# Nanobody recognition of a lysine-rich surface on MreB

The site on rod shape-determining protein MreB from Alteromonadales posed a mixed chemical problem: aromatic and aliphatic side chains, costly to leave in water, lay among lysines, costly to bury without a partner. All structures and binding effects described here were computed predictions, not measurements.

Target sequence: MLKWIQKKFAPVLYVQIWEDKLKVTDIKTKQTYEDVPLLALQSTKSGKKVIAAIGKEANELTSPDIQVINPFSHPRLLFSDFHVGEKILQHAFSTFYKGKFLKLTPKTVIHPMEKTEGGLL

Starting nanobody: QVQLVESGGGLVQAGGSLRLSCAASGSIFSIGPEGWYRQAPGKQRELVAVILSDGWRDYADSVEGRSTISSDNAKNTVYLQLSSLKPEDTAVYYCNALILPSRDSGDDEDYWGQGTQVTVSS

Structure prediction before any mutation:
Amino acid sequence: MLKWIQKKFAPVLYVQIWEDKLKVTDIKTKQTYEDVPLLALQSTKSGKKVIAAIGKEANELTSPDIQVINPFSHPRLLFSDFHVGEKILQHAFSTFYKGKFLKLTPKTVIHPMEKTEGGLL
Amino acid sequence: QVQLVESGGGLVQAGGSLRLSCAASGSIFSIGPEGWYRQAPGKQRELVAVILSDGWRDYADSVEGRSTISSDNAKNTVYLQLSSLKPEDTAVYYCNALILPSRDSGDDEDYWGQGTQVTVSS
Repeated sequence: MLKWIQKKFAPVLYVQIWEDKLKVTDIKTKQTYEDVPLLALQSTKSGKKVIAAIGKEANELTSPDIQVINPFSHPRLLFSDFHVGEKILQHAFSTFYKGKFLKLTPKTVIHPMEKTEGGLL
Repeated sequence: QVQLVESGGGLVQAGGSLRLSCAASGSIFSIGPEGWYRQAPGKQRELVAVILSDGWRDYADSVEGRSTISSDNAKNTVYLQLSSLKPEDTAVYYCNALILPSRDSGDDEDYWGQGTQVTVSS
């Protein structure tokens, strides 16, 4: 990847994390993504797990083979489940590449909104 | 409520310099990304410079090498130093910041200043 293409065209994303809200703002365009940080995993008979929904749609799934996870809900840790947290962030970031041929790695700054005063998360 | 107030605009000869200031006042719990935008007559508002909370900075191509954005968090103030000014830099300059007014606000908002006129004569 040419460095000037990365600098000129890659999005710059400001990521705000609450226990019950994820907001991502592209600071160049002011486009925003905002949703609840939920991921629904569905277990198959083979034991394989697949993502069934992300965001508020995950709250609408009520089945014994579906587990809904909020990776930001731990009172002391920013990510109680790093893999799920990463998947939720990747989903949010993907909304900023709609219609684009190249998916350049974004510059991101993450701001934990509820666990920053007085100590580490 | 939170207010952003720009200052430092004015009339300047081509090749000159200006330093724009944007002071935030009011109830402020946290300040996120800060930036300067400009709008020339008959044109859309465009980004000039942005600074993030980690100190990362970026500039529009039209001002890169001729501008510096900086912040003074103790004063809730962001600055834009413009040098080697050209007539095409003539515009109203607006500051912008994502500000959370209180811990209990629930969401931050984009705040914009009223704008300060910069006019560069040839």

Numbering ran sequentially along each chain, without an antibody scheme. Each mutant was made from and compared with the best design so far, the template. Residues belong to the nanobody unless marked as the target's.

## 1. Positions 33, 96 and 110

With Pro33 to Leu, Asn96 to Phe and Asp110 to Glu, the hold on MreB was predicted to loosen. Pro33 in CDR1 had rested on target Tyr14 and Ile27, while both CDR3 residues engaged target Lys30. No reliable pose emerged, although Phe could not have reproduced the asparagine's hydrogen bond.

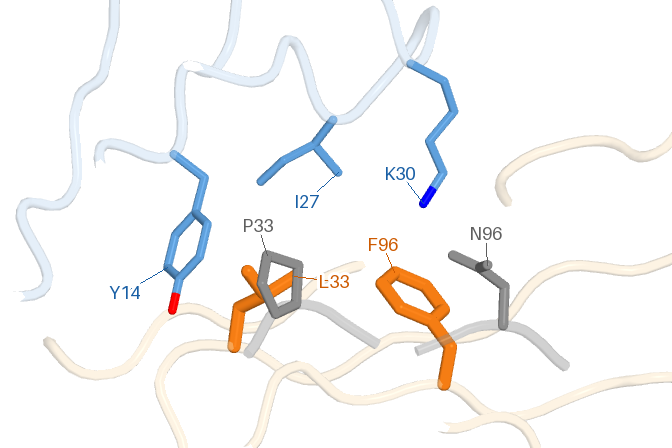
Pro33 to Leu and Asn96 to Phe (old side chains gray, new orange) beside target Tyr14, Ile27 and Lys30 (blue). Here and below, any dashes link polar atoms that lie close in one sampled model; the text goes by what most predictions agree on, which may be fewer bonds.

## 2. Positions 30 and 50

The mutant carrying Ser30 to Phe and Val50 to Trp underperformed the template in predicted binding. Ser30 had grazed target His111 and Met113, and Val50 in CDR2 had packed against target Ile27. The complex became uncertain, perhaps because the rings were too bulky.

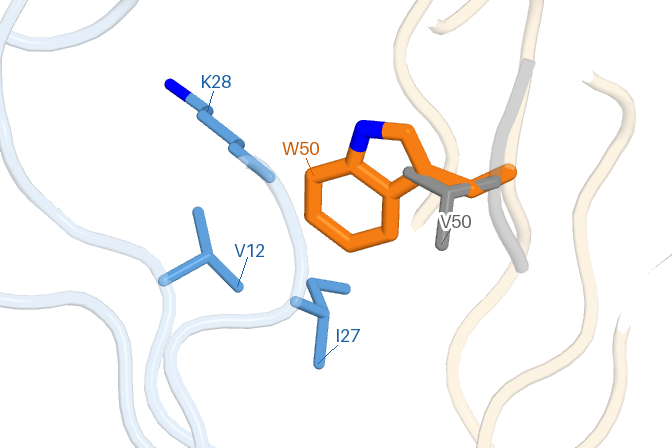
Val50 to Trp near target Val12, Ile27 and Lys28.

## 3. Positions 52, 56 and 58

Leu52 to Thr, Trp56 to Gln and Asp58 to Gln gave a binder expected to be looser, with no dependable pose. Leu52 had covered target Ile27 and Val109, Trp56 target Val12 and Lys107, and Asp58 had paired with target Lys28. Polar replacements plausibly stripped CDR2 of useful hydrophobic surface.

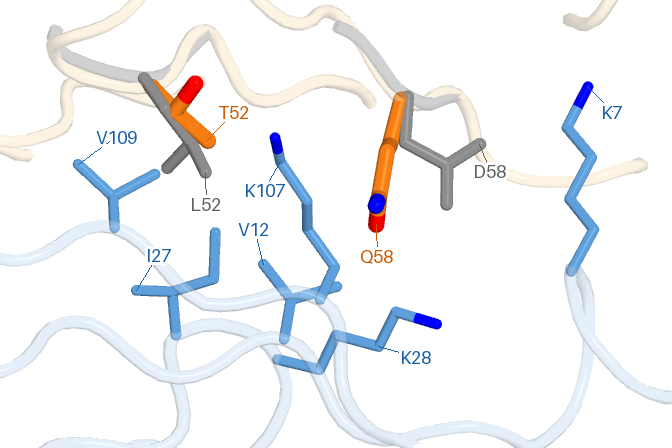
Leu52 to Thr and Asp58 to Gln, overlaid on the earlier pose, near target Ile27, Lys28 and Val109.

## 4. Positions 50 and 54

Val50 to Leu with Asp54 to Trp made a weaker predicted binder. The edits enlarged the side chain against target Ile27 and removed the charge paired with target Lys107. Without a trustworthy pose, neither could be singled out.

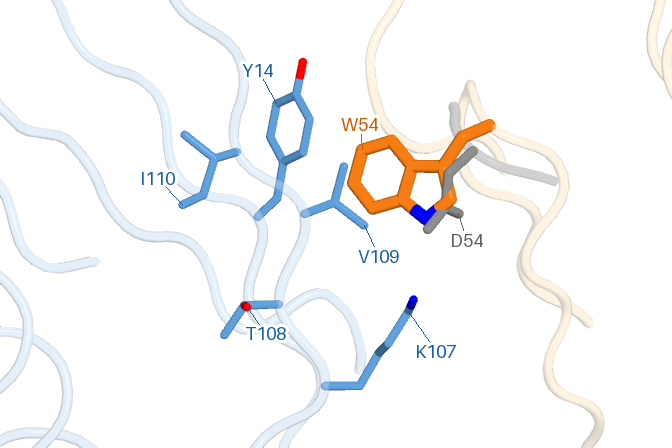
Asp54 to Trp, overlaid on the earlier pose, near target Lys107 and Val109.

## 5. Positions 103 and 106

In CDR3, Arg103 to Tyr and Gly106 to Tyr decreased the computed affinity. Arg103 had lacked a steady partner, and the Gly106 backbone had hydrogen-bonded to target Lys21. The mutant could not be placed with confidence, leaving the loss unexplained.

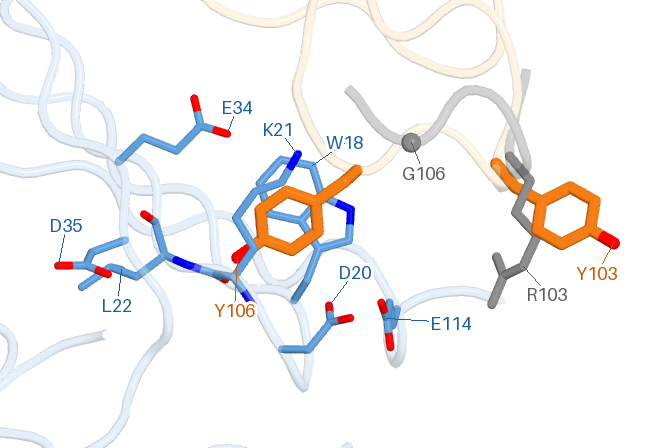
Arg103 to Tyr and Gly106 to Tyr, overlaid on the earlier pose, near target Trp18, Asp20 and Lys21.

## 6. Positions 29, 52 and 58

With Phe29 to Leu, Leu52 to Arg and Asp58 to Asn, the modelled complex was less tight and its geometry uncertain. Phe29 had made no lasting contact. Arg52 may have brought charge against the hydrophobic target Ile27 and Val109, while Asn58 could not form the salt bridge to target Lys28.

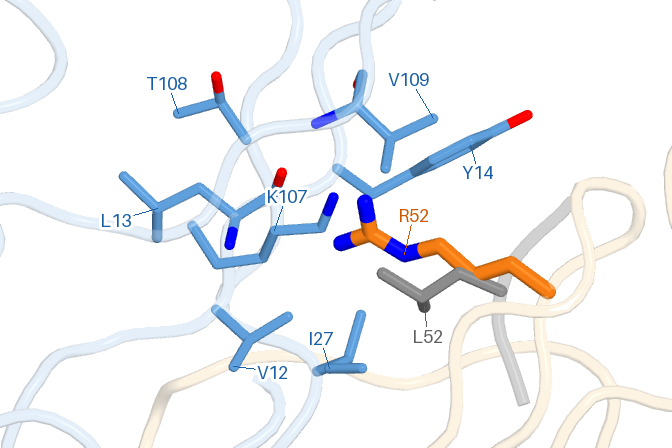
Leu52 to Arg, overlaid on the earlier pose, near target Tyr14, Ile27 and Val109.

## 7. Positions 33, 53 and 58

With Pro33 to Leu, Ser53 to Asp and Asp58 to His, the predicted hold tightened greatly, and this mutant became the template. Leu33 kept the proline's partners, position 53 lost a glancing contact with target Val109, and His58 traded the salt bridge to target Lys28 for packing on target Ile27.

Leu47, Leu52 and Trp56 gained contacts with target Ile27, Tyr14 and Val109, respectively. Broader packing apparently outweighed the lost salt bridges, including those of Asp54 and Asp61. Leu33 had also appeared in the first mutant, so its accompanying edits mattered.

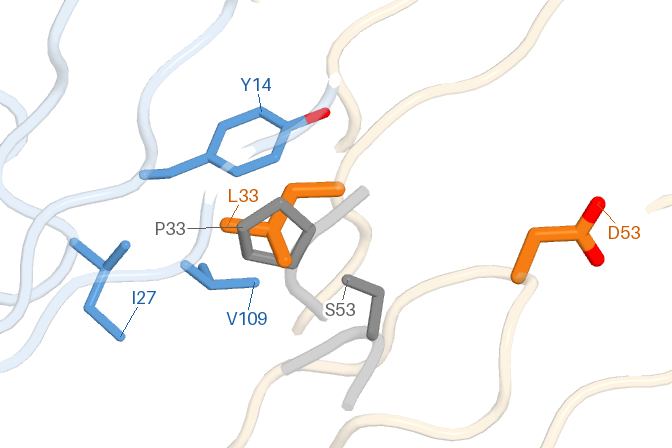
Pro33 to Leu and Ser53 to Asp near target Tyr14, Ile27 and Val109.

## 8. Positions 32, 96 and 107

The mutant with Gly32 to Ser, Asn96 to Ser and Asp107 to Glu fell below the template in predicted binding. Position 32 remained marginal, Ser96 still bonded to target Lys30, and Glu107 kept both the attraction to target Lys21 and the unfavorable proximity of target Glu34. Asp108 left target Trp18, but such modest changes explained little.

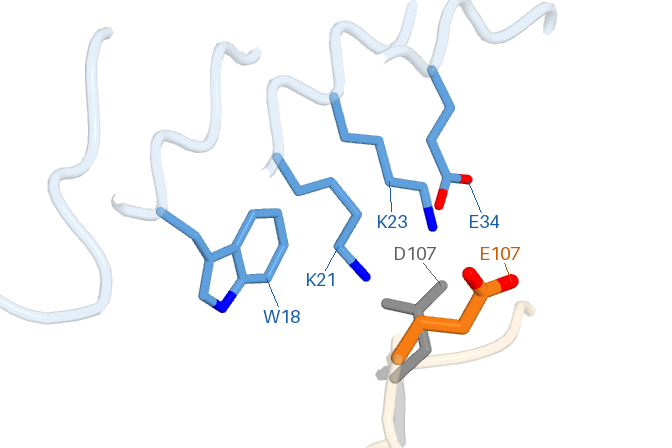
Asp107 to Glu near target Lys21, Lys23 and Glu34.

## 9. Positions 33, 96 and 110

Leu33 to Ile, Asn96 to Ser and Asp110 to Pro gave a binder expected to be far looser, without a credible pose. Proline removed the charge facing target Lys30, and the β-branched isoleucine may have fitted poorly against target Tyr14 and Ile27.

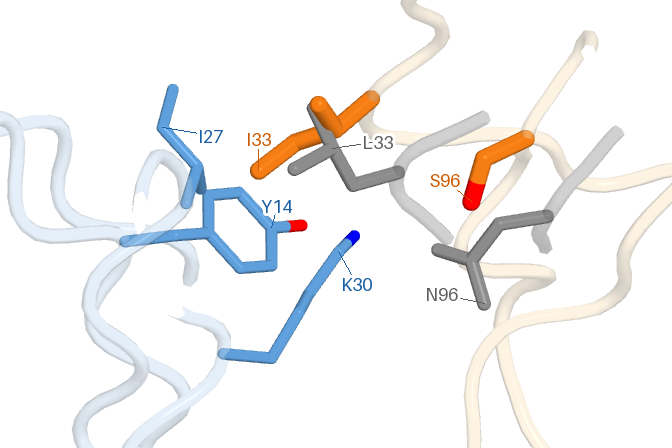
Leu33 to Ile and Asn96 to Ser near target Tyr14, Ile27 and Lys30.

## 10. Positions 98, 108 and 110

Leu98 to Ile, Asp108 to Arg and Asp110 to Glu made a weaker predicted binder. Ile98 and Glu110 preserved contacts with target Tyr14 and Lys30, though Leu33 left target Ile27. Arg108 exchanged target Gln16, Trp18 and Lys23 for packing on target Met113, suggesting that charge reversal beside Lys23 was costly.

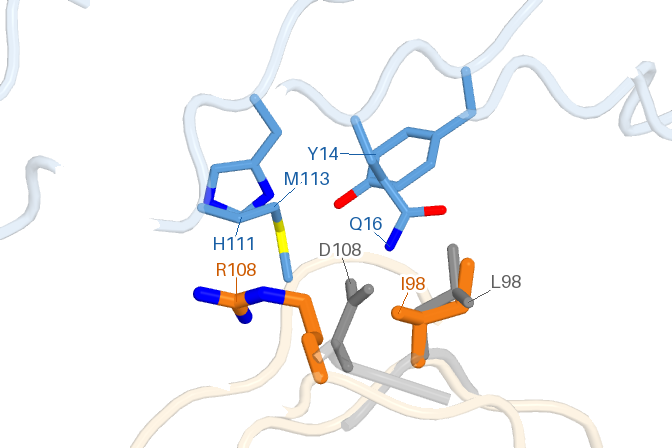
Asp108 to Arg and Leu98 to Ile, with the old binder overlaid on the new pose, near target Tyr14, Gln16 and Met113.

## 11. Positions 30 and 106

Ser30 to Arg and Gly106 to Arg increased the computed affinity, and both were carried forward. Each position had contributed little. Arg30 now hydrogen-bonded to target His111 and the backbone of target Pro112 and Met113, while Arg106 formed salt bridges with target Asp20 and Glu114. These long cations apparently suited the acceptor-rich loops. Leu33 also gained a backbone hydrogen bond to target Tyr14.

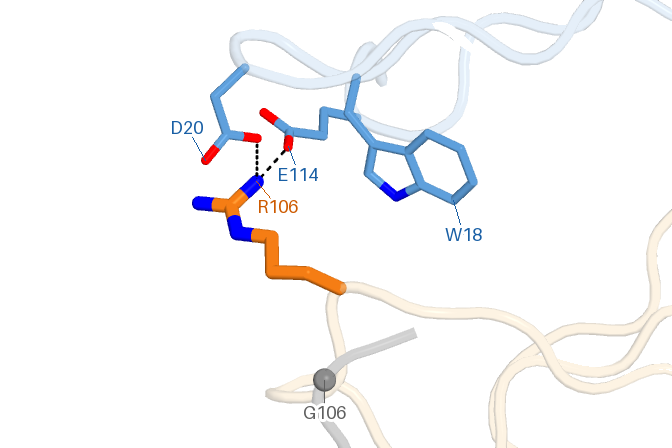
Gly106 to Arg near target Trp18, Asp20 and Glu114.

## 12. Positions 30, 53 and 56

With Arg30 to Lys, Asp53 to Ser and Trp56 to Val, the modelled complex was less tight. The new lysine kept the charge but none of the hydrogen bonds, and Val56 lost the indole's packing on target Val12, Lys107 and Val109. Ser53 settled against target Tyr14 and His111, apparently too little to compensate.

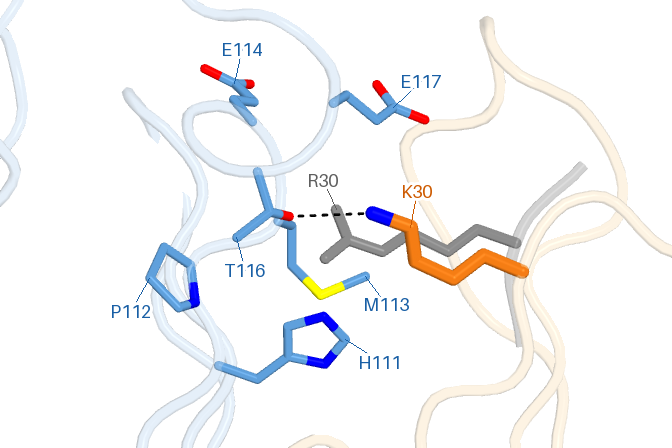
Arg30 to Lys near target His111, Pro112 and Met113.

## 13. Positions 54, 98 and 100

With Asp54 to Asn, Leu98 to Phe and Leu100 to Gln, the predicted hold tightened, giving a new template. Position 54 stayed free, and Gln100 only brushed target Met113. Phe98 extended the packing from target Tyr14 to target Thr25, a plausible but unisolated contribution. Tyr37 gained a hydrogen bond to target Lys30, while Arg30 lost one to target His111.

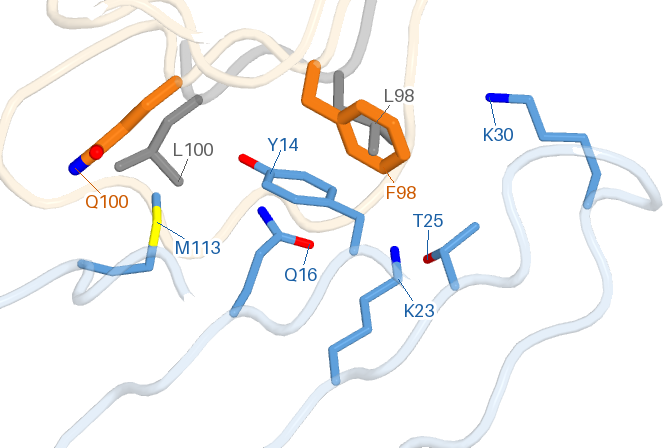
Leu98 to Phe and Leu100 to Gln near target Tyr14, Thr25 and Met113.

## 14. Positions 30, 96 and 110

The mutant with Arg30 to Gly, Asn96 to Ser and Asp110 to Ser fell far below the template in predicted binding. Glycine released target Met113. Around target Lys30, Ser96 scarcely reached, Ser110 offered a hydrogen bond instead of a salt bridge, and Tyr37 lost its bond. The pose shifted, with Arg103 replacing Arg106 at target Asp20, perhaps because two anchors had weakened together.

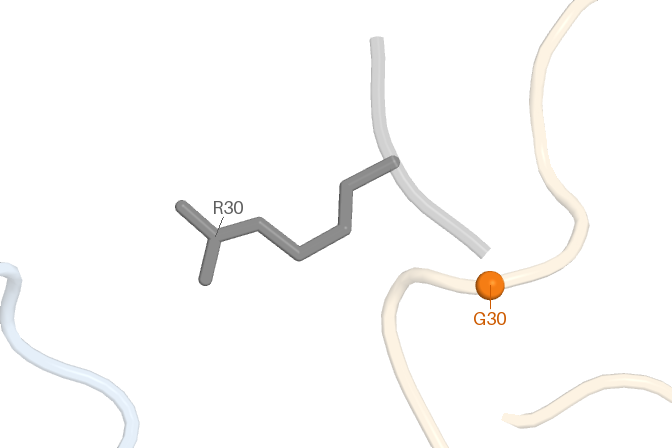
Arg30 to Gly, with the old binder overlaid on the new pose and no target residue close enough to draw.

## 15. Positions 52, 106 and 110

Leu52 to Val, Arg106 to Tyr and Asp110 to Asn gave a binder expected to be far looser, with no reliable pose. Valine shortened the side chain against target Tyr14 and His111. The other edits removed the charges paired with target Asp20, Glu114 and Lys30, probably compounding the loss.

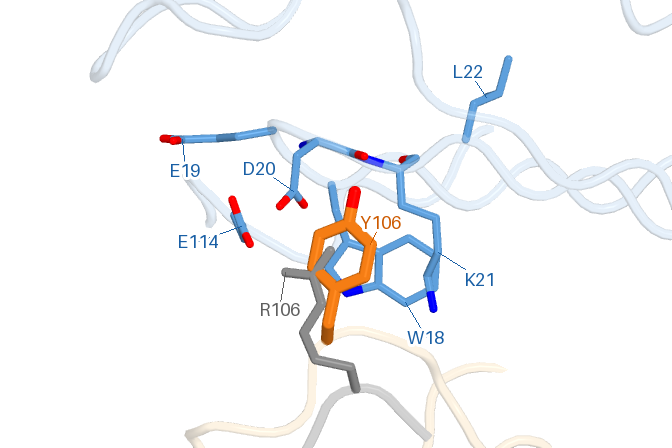
Arg106 to Tyr, overlaid on the earlier pose, near target Asp20, Lys21 and Glu114.

## What the predictions favored

The best design was mutant 13, which retained the edits of mutants 7 and 11. It had a confidently modelled interface and was predicted to bind far better than the starting nanobody.

Final sequence: QVQLVESGGGLVQAGGSLRLSCAASGSIFRIGLEGWYRQAPGKQRELVAVILDNGWRHYADSVEGRSTISSDNAKNTVYLQLSSLKPEDTAVYYCNAFIQPSRDSRDDEDYWGQGTQVTVSS

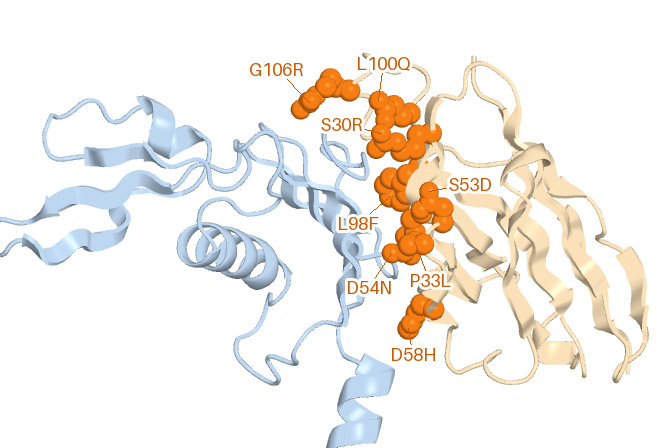
The final complex, with MreB pale blue, the nanobody pale orange and side chains differing from the start as orange spheres.

Because edits were always combined, the preferences remained inferences. The predictions favored hydrophobic cover over target Val12, Tyr14, Ile27 and Val109, supplied by aliphatic residues at 33, 47, 50 and 52 and rings at 56, 58 and 98. Around this core, they favored Arg30 against the target Met113 backbone, Arg106 at target Asp20 and Glu114, and Tyr37, Asn96 and Asp110 around target Lys30.

They disfavored mutants that shrank or charged position 52, enlarged 50, removed Trp56 or either added arginine, reversed the charge at 108, or altered 96 or 110. Pairing every target lysine appeared unnecessary, since the salt bridges from 54, 58 and 61 were lost in the largest predicted gain.